User: The target is endoribonuclease YbeY from Bdellovibrionales: MTIHFIKQGRYYIPKAFLKQALPSILKELKKAKLCPPAVKTQIHLVFVSSQKMKTINKKYRNKNKTTDILSFSLERGRSFGELVFDYSLVKKQALQNGHAIKQELLYLFIHGLLHLLGLDHEKSLKEEKRMYKIQDSIFASLQKK

The starting design is a 63-residue minibinder: MFFFGLSEAEFVKEFKKLFKKAEKKKGIDIKKLFSEFEIDTDSEEVLYFIFYRLFHDLFEEFL

Co-folded model of the target and the binder:
């Protein structure tokens, strides 16, 4: 699976780090029996301003506020989906959480992949716990590298 | 907008028409809008899906 990047403006994205992490993420997902369809050979990461994210979140989630990540499935073609990031919010969250932007992006990337695989933390408390348990386990696994 | 049964080329053509209509009616420079983005995909279909989502407010009156 290849990562394609679309950026609104001049954001510094650690592209090589995310590209190198993806095979390890997919390996851990496979252990959890969470495999993307074989035809889905691409994923699209879109980085936008908080103002743009707020308009998207209002339109598609009916929430008049920004958020750190949104995921959109693509049923047609080779793309597994679209992950939309609020870059400035992600940067702020990395600072608040005491880790580098690349680590915050990695954590959210895993989160977005789980959503594209059909996990939904808003559906129930049990599903929320399962999703975050898998997400945290994968993230911790990649930190030992 | 109808995506059902369209080929990739037909789909891209319909989105290009929609963007041109918005450019004429709202006086927006679509080339300038797209130039705000750094793009590393080779799929026009995916690109137009993403941009339709990013600029949905430009198309609300045409729906």
């Amino acid at each position: 699976m290849t990562i394609h990047f679309i950026k609104q403006g001049r954001y510094y994205i650690p592209k090589a780090f995310l590209k190198q992490a993806l095979p390890s993420i997919l390996k851990e997902l496979k252990k959890a029996k969470l495999c993307p369809p074989a035809v889905k050979t691409q994923i699209h990461l879109v980085f936008v301003s908080s103002q743009k994210m707020k308009t998207i979140n209002k339109k598609y989630r009916n929430k008049n506020k920004t958020t750190d990540i949104l995921s959109f499935s693509l049923e047609r073609g080779r793309s597994f989906g679209e992950l939309v990031f609020d870059y400035s919010l992600v940067k702020k969250q990395a600072l608040q959480n005491g880790h580098a932007i690349k680590q915050e992006l990695l954590y959210l990337f895993i989160h977005g992949l789980l959503h594209l695989l059909g996990l939904d933390h808003e559906k129930s408390l049990k599903e929320e716990k399962r999703m975050y348990k898998i997400q945290d386990s994968i993230f911790a696994s990649l930190q030992k590298k | 907008m109808f995506f059902f049964g369209l080929s990739e080329a037909e789909f891209v053509k319909e989105f290009k028409k929609l963007f041109k209509k918005a450019e004429k009616k709202k006086g927006i420079d679509i080339k300038k809008l797209f130039s705000e983005f750094e793009i590393d995909t080779d799929s026009e279909e995916v690109l137009y899906f993403i941009f339709y989502r990013l600029f949905h407010d430009l198309f609300e009156e045409f729906l």

How does it sit?

Model: The binder's strand pairs with target Phe5 and Lys7 through backbone hydrogen bonds. Its third helix lies across the target's sheet, with binder Glu45 and Arg53 forming salt bridges to target Arg76 and Glu82, respectively. All structures and binding effects here are computed predictions, not laboratory measurements.

User: What does Glu36Arg/Glu38Ser do to the binder?

Model: This candidate ranks far worse than the start. Binder Glu36 originally makes a backbone hydrogen bond with target Gly9, while strand residue Glu38 forms salt bridges with target Lys7 and Lys15. Added positive charge near those lysines may be unfavorable, but the candidate cannot be placed reliably.

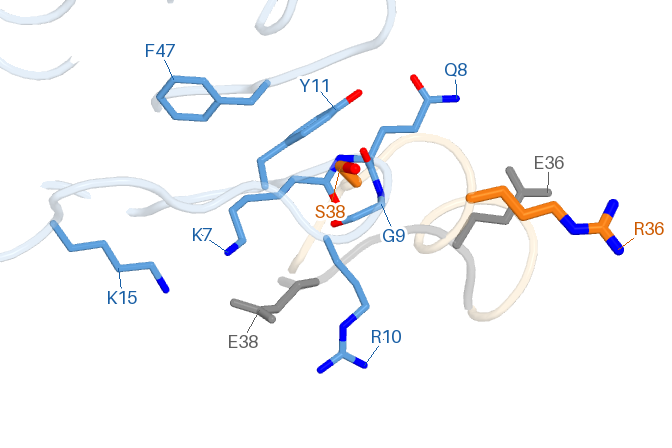
Glu36Arg/Glu38Ser is overlaid on the earlier pose near target Lys7, Gly9 and Lys15, with old side chains gray, new ones orange and target residues blue. In every panel, a dashed line is a polar contact in that particular model; the discussion ignores those that don't recur across predictions.

User: And Phe37Ser/Glu38Gln?

Model: It scores far below the start, with no dependable binding geometry. The binder's strand gives up the ring lying against target Lys7 and Gln8, along with the neighboring negative charge. Serine probably covers that surface poorly, though neither change is isolated.

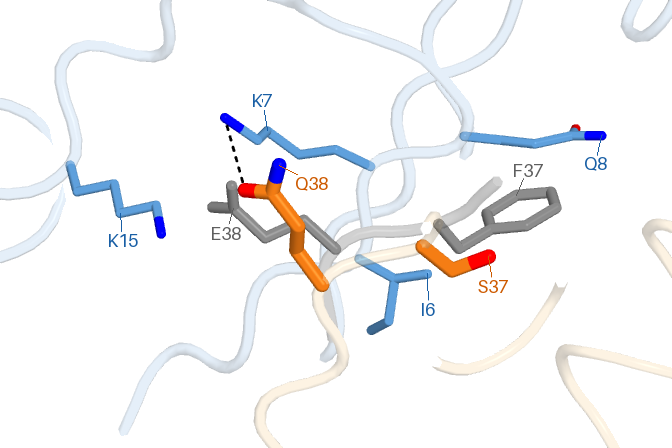
Phe37Ser/Glu38Gln is shown beside target Lys7, Gln8 and Lys15.

User: What about Glu45Lys/Leu47Gln in the third helix?

Model: The modelled interface deteriorates. Binder Lys45 loses glutamate's salt bridge to target Arg76 and may be repelled by it. Binder position 47 has no lasting target contact before or after, so the contacts leave its role unexplained.

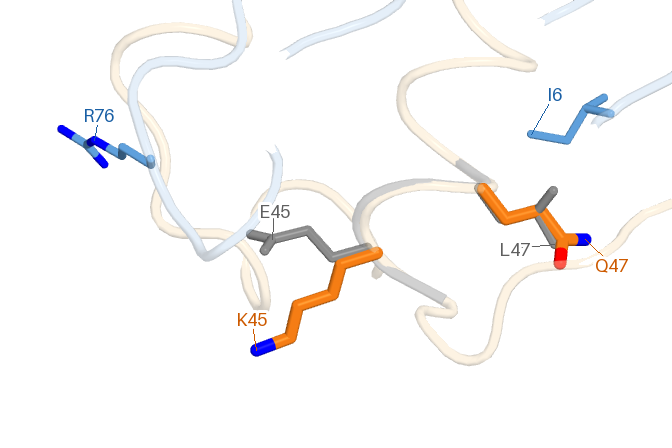
Glu45Lys/Leu47Gln appears with target Ile6 and Arg76.

User: How does Glu36Asp/Glu38Val fare?

Model: It ranks about level with the start, which remains the working design. Both positions keep their backbone bonds, and binder Val38 rests against target Lys7 and Arg10. Valine suits strands, and its packing may offset the lost salt bridges.

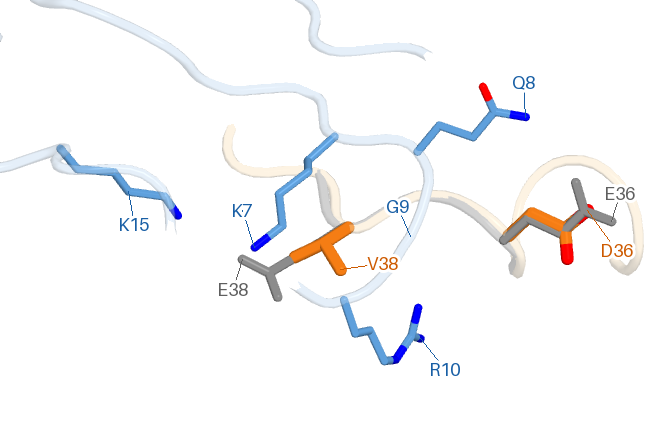
Glu36Asp/Glu38Val is drawn with target Lys7, Gly9, Arg10 and Lys15.

User: What happens with Asp40Glu/Ser43Asn?

Model: The pair is predicted to stabilize the complex and enters the working design. The longer binder Glu40 keeps the backbone pairing with target Phe5 and reaches target Lys15, taking over that salt bridge from binder Glu38. In the binder's loop, Asn43 gains a hydrogen bond to target Gln42, and Thr41 gains one to target His4. Either change could supply the benefit.

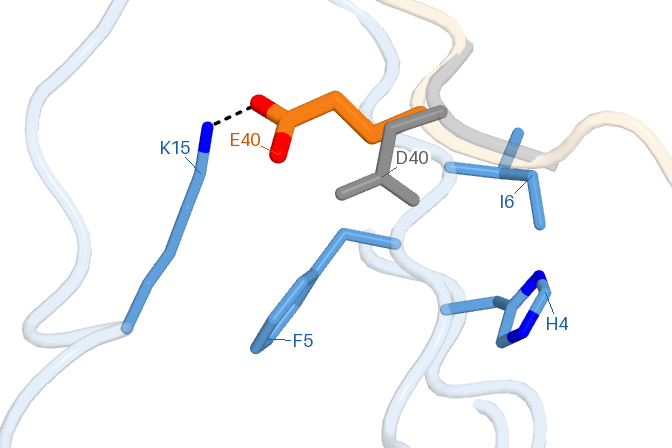
Asp40Glu is shown near target Phe5 and Lys15.

User: And Glu40Lys/Arg53Lys?

Model: It is expected to reduce affinity sharply, and no trustworthy pose emerges. Binder Lys40 would put a like charge near target Lys15. Binder Lys53 stays positive but lacks arginine's flat guanidinium group, which may suit the site formed by target Tyr60, Phe72 and Glu82.

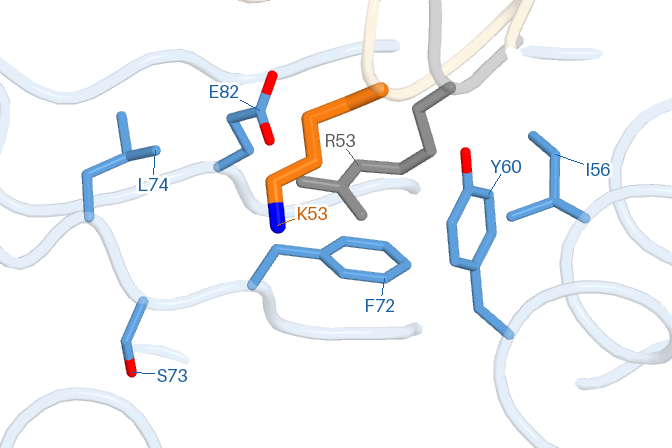
Arg53Lys appears among target Tyr60, Phe72 and Glu82.

User: What does Phe37Tyr/Val46Ala do?

Model: It ranks better and becomes the working design. Binder Tyr37 preserves the ring's contacts with target Ile6, Lys7 and Gln8. In the third helix, Ala46 still meets target His44 but leaves target Leu74, while binder Leu47 now reaches target Ile6. A smaller side chain may let the helix settle differently, though tyrosine could also contribute.

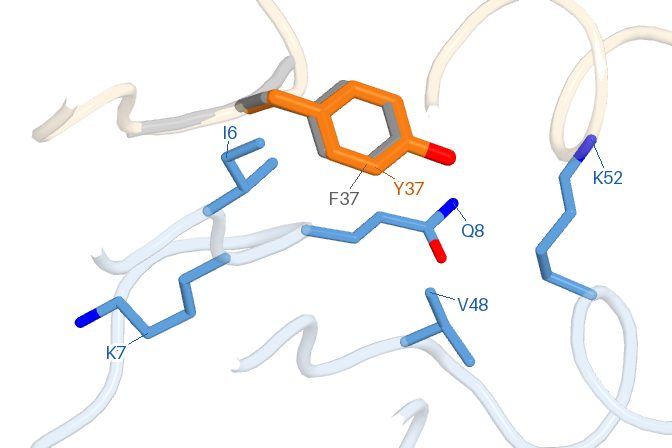
Phe37Tyr is drawn beside target Ile6, Lys7 and Gln8.

User: How about Glu8Asp/Glu40Pro?

Model: It scores far below the working design, and its placement is uncertain. Binder Glu8, in the first helix, only grazes the target, so proline is the likelier cause. It lacks both the amide hydrogen used in strand pairing, here with target Phe5, and a charge for target Lys15.

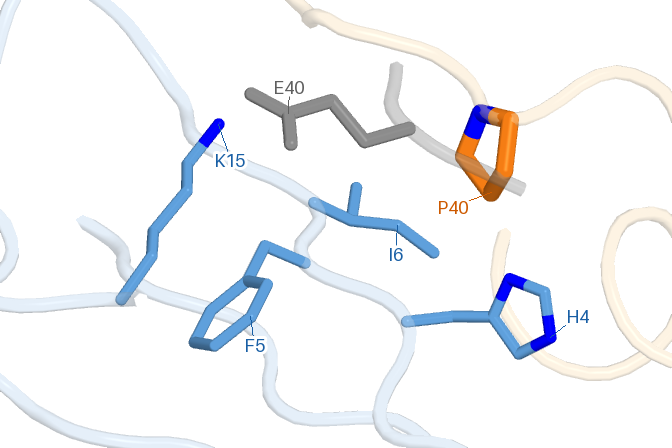
Glu40Pro is shown with target Phe5 and Lys15.

User: And Phe11Tyr/Phe49Ala?

Model: The modelled interface improves, and both changes carry forward. Binder Tyr11, in the first helix, still leans on target Arg76, while Ala49 gives up most of phenylalanine's contact with target Leu74 and Arg76. Binder Glu45 gains a hydrogen bond to the backbone of target Gly77, and binder Phe51 meets target Ile6. Removing bulk may ease the fit against this target loop, but the changes are not separated.

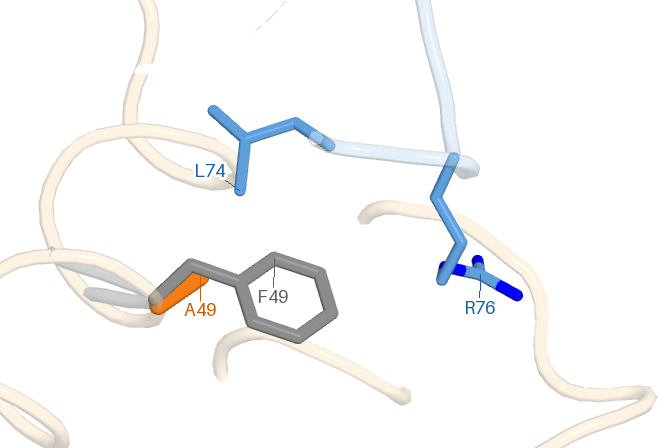
Phe49Ala appears beside target Leu74 and Arg76.

User: What comes of Tyr37Trp/Glu45Arg?

Model: It is predicted to destabilize the complex. Binder Trp37 adds contact with target Val48, but binder Arg45 replaces the salt bridge to target Arg76 with a nearby like charge, despite bonding to its backbone. As with lysine here, repulsion is a plausible cause.

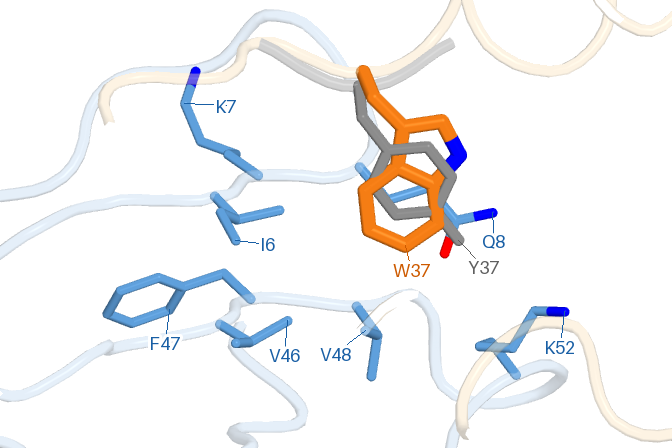
Tyr37Trp is shown near target Ile6, Lys7, Gln8 and Val48.

User: What about Thr41Ser/Phe55Tyr?

Model: This candidate ranks worse. Binder Ser41 keeps the hydrogen bond to target His44 but loses the one to His4, along with packing against target Ile6 and His44. Threonine's methyl group may help seat the loop. In the third helix, Tyr55 makes fuller contact with target Lys52, but its own effect is unknown.

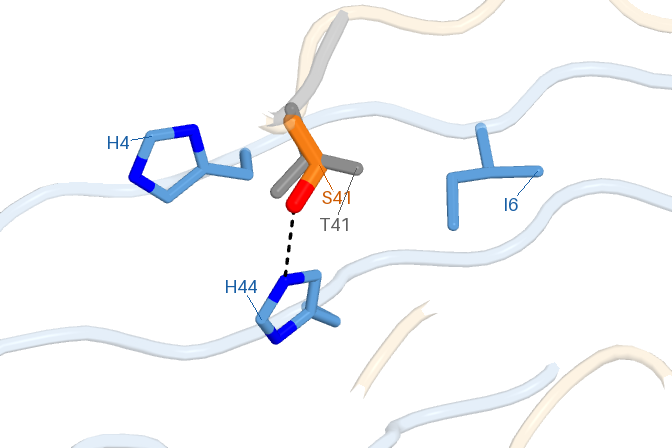
Thr41Ser is drawn with target His4, Ile6 and His44.

User: And Glu8Asp/Glu45Ala?

Model: Predicted affinity is essentially unchanged, so the working design stays. Binder Ala45 lets go of target Arg76 and Gly77, while binder Asp8 picks up a salt bridge to Arg76. This suggests that the arginine can take its acidic partner from either helix.

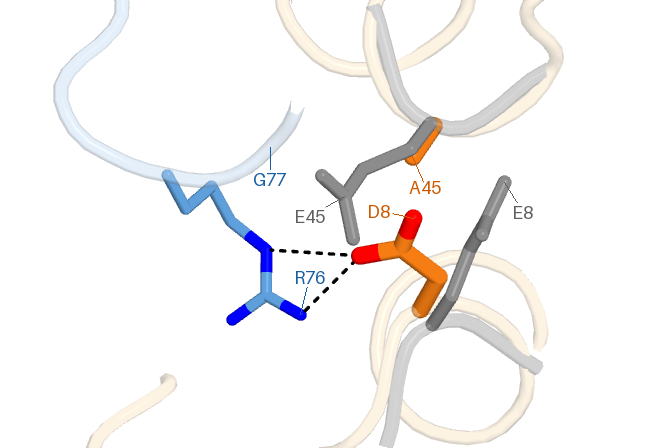
Glu8Asp/Glu45Ala appears with target Arg76 and Gly77.

User: How does Arg53Phe/His56Leu fare?

Model: It scores below the working design. Binder Phe53 lies against target Ile56, Tyr60, Phe72 and Val84 but cannot form the salt bridge to target Glu82. Binder Leu56 loses histidine's hydrogen bond to the backbone of target Thr55 and only brushes target Lys59. Extra hydrophobic contact apparently does not replace those polar interactions.

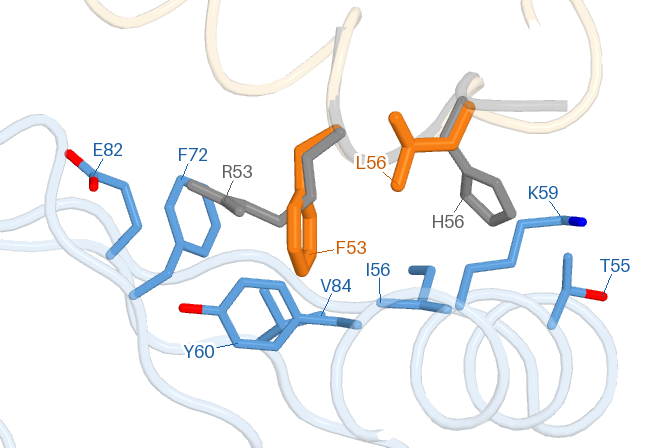
Arg53Phe/His56Leu is shown among target Thr55, Lys59, Tyr60, Phe72 and Glu82.

User: What does Leu6Phe/Leu54Tyr do?

Model: The modelled interface deteriorates greatly. In the third helix, Tyr54 leaves target Val46 for Ile56, Phe72 and Val84, and hydrogen-bonds to target Glu82. Binder loop residue 6 loses its backbone bond to target Arg76, and binder Tyr11 and Glu45 lose their packing and salt bridge there. Either larger ring might displace the binder from that target loop.

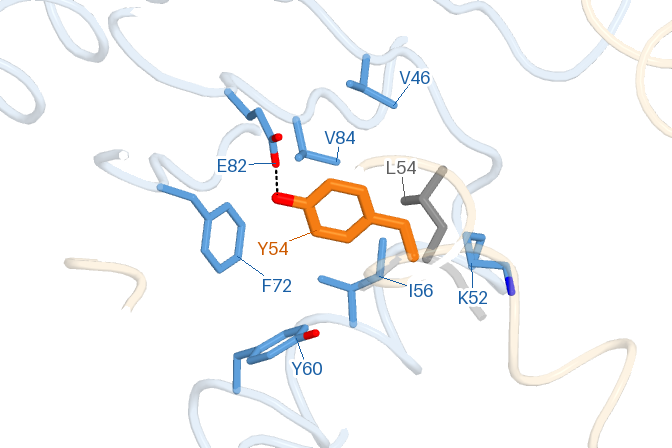
Leu54Tyr is drawn near target Val46, Ile56, Phe72, Glu82 and Val84.

User: And Thr41His/Arg53Tyr?

Model: It is expected to reduce affinity greatly. Binder His41 loses threonine's hold on target His4, Ile6 and His44, perhaps because it is too bulky. Binder Tyr53 keeps arginine's packing partners but not the salt bridge to target Glu82. Both losses probably contribute.

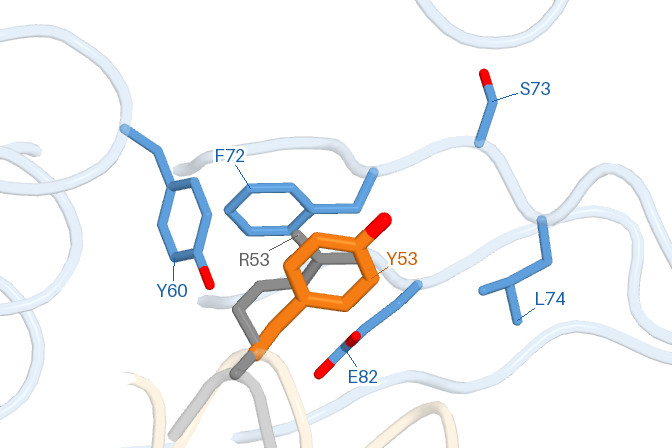
Arg53Tyr appears beside target Tyr60, Phe72 and Glu82.

User: What about Glu40Asn/Glu60Asp?

Model: It ranks about the same and is not carried forward. Binder Asn40 still pairs with target Phe5 but loses the salt bridge to target Lys15, while Asp60 in the third helix gains one to target Lys59. These may cancel, or neither may matter much.

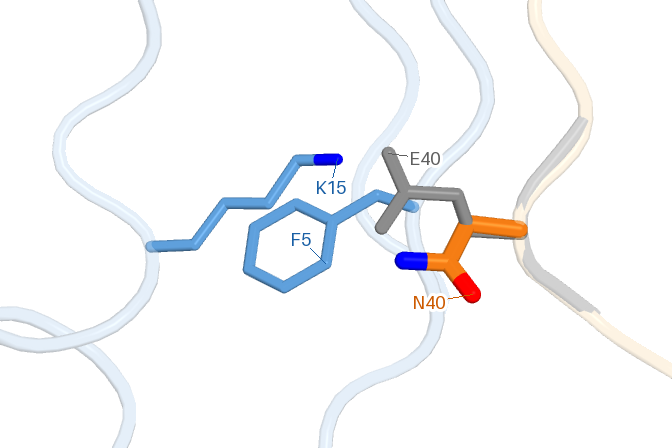
Glu40Asn is shown with target Phe5 and Lys15.

User: Which design is best overall?

Model: The one carrying Phe11Tyr/Phe37Tyr/Asp40Glu/Ser43Asn/Val46Ala/Phe49Ala, which ranks far better than the start and has a confidently predicted interface: MFFFGLSEAEYVKEFKKLFKKAEKKKGIDIKKLFSEYEIETDNEEALYAIFYRLFHDLFEEFL

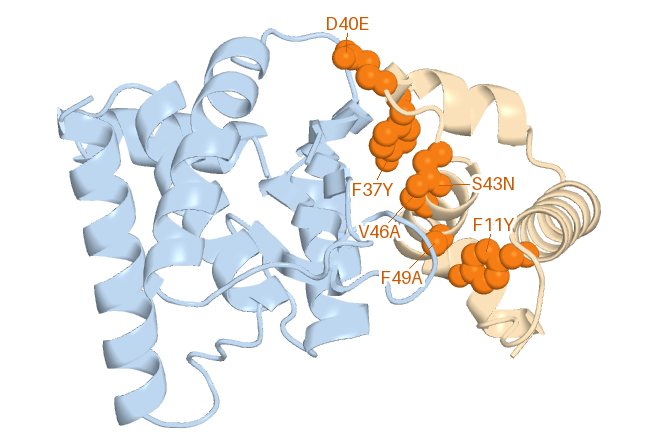
The final complex shows the target in pale blue, the binder in pale orange and the changed side chains as orange spheres.

User: What does this target want from a binder?

Model: The predictions favor a binder strand paired with target Phe5 and Lys7, carrying an aromatic residue at 37, glutamate or valine at 38, and glutamate or asparagine at 40. In the following loop, they favor Thr41 against target His4 and His44, and Asn43 near target Gln42. Along the binder's third helix, they favor small residues at 46 and 49, aliphatic Ile50 and Leu54 on the target's sheet, Arg53 for target Glu82, and His56 for target Thr55. Target Arg76 appears to prefer an acidic partner, from binder position 45 or 8.

Because the changes come in pairs, these individual preferences are inferences. On that basis, avoid positive charge at binder positions 36, 40 and 45, proline in the strand, serine at 37, replacements for Thr41, and aromatic rings at 6, 53 or 54.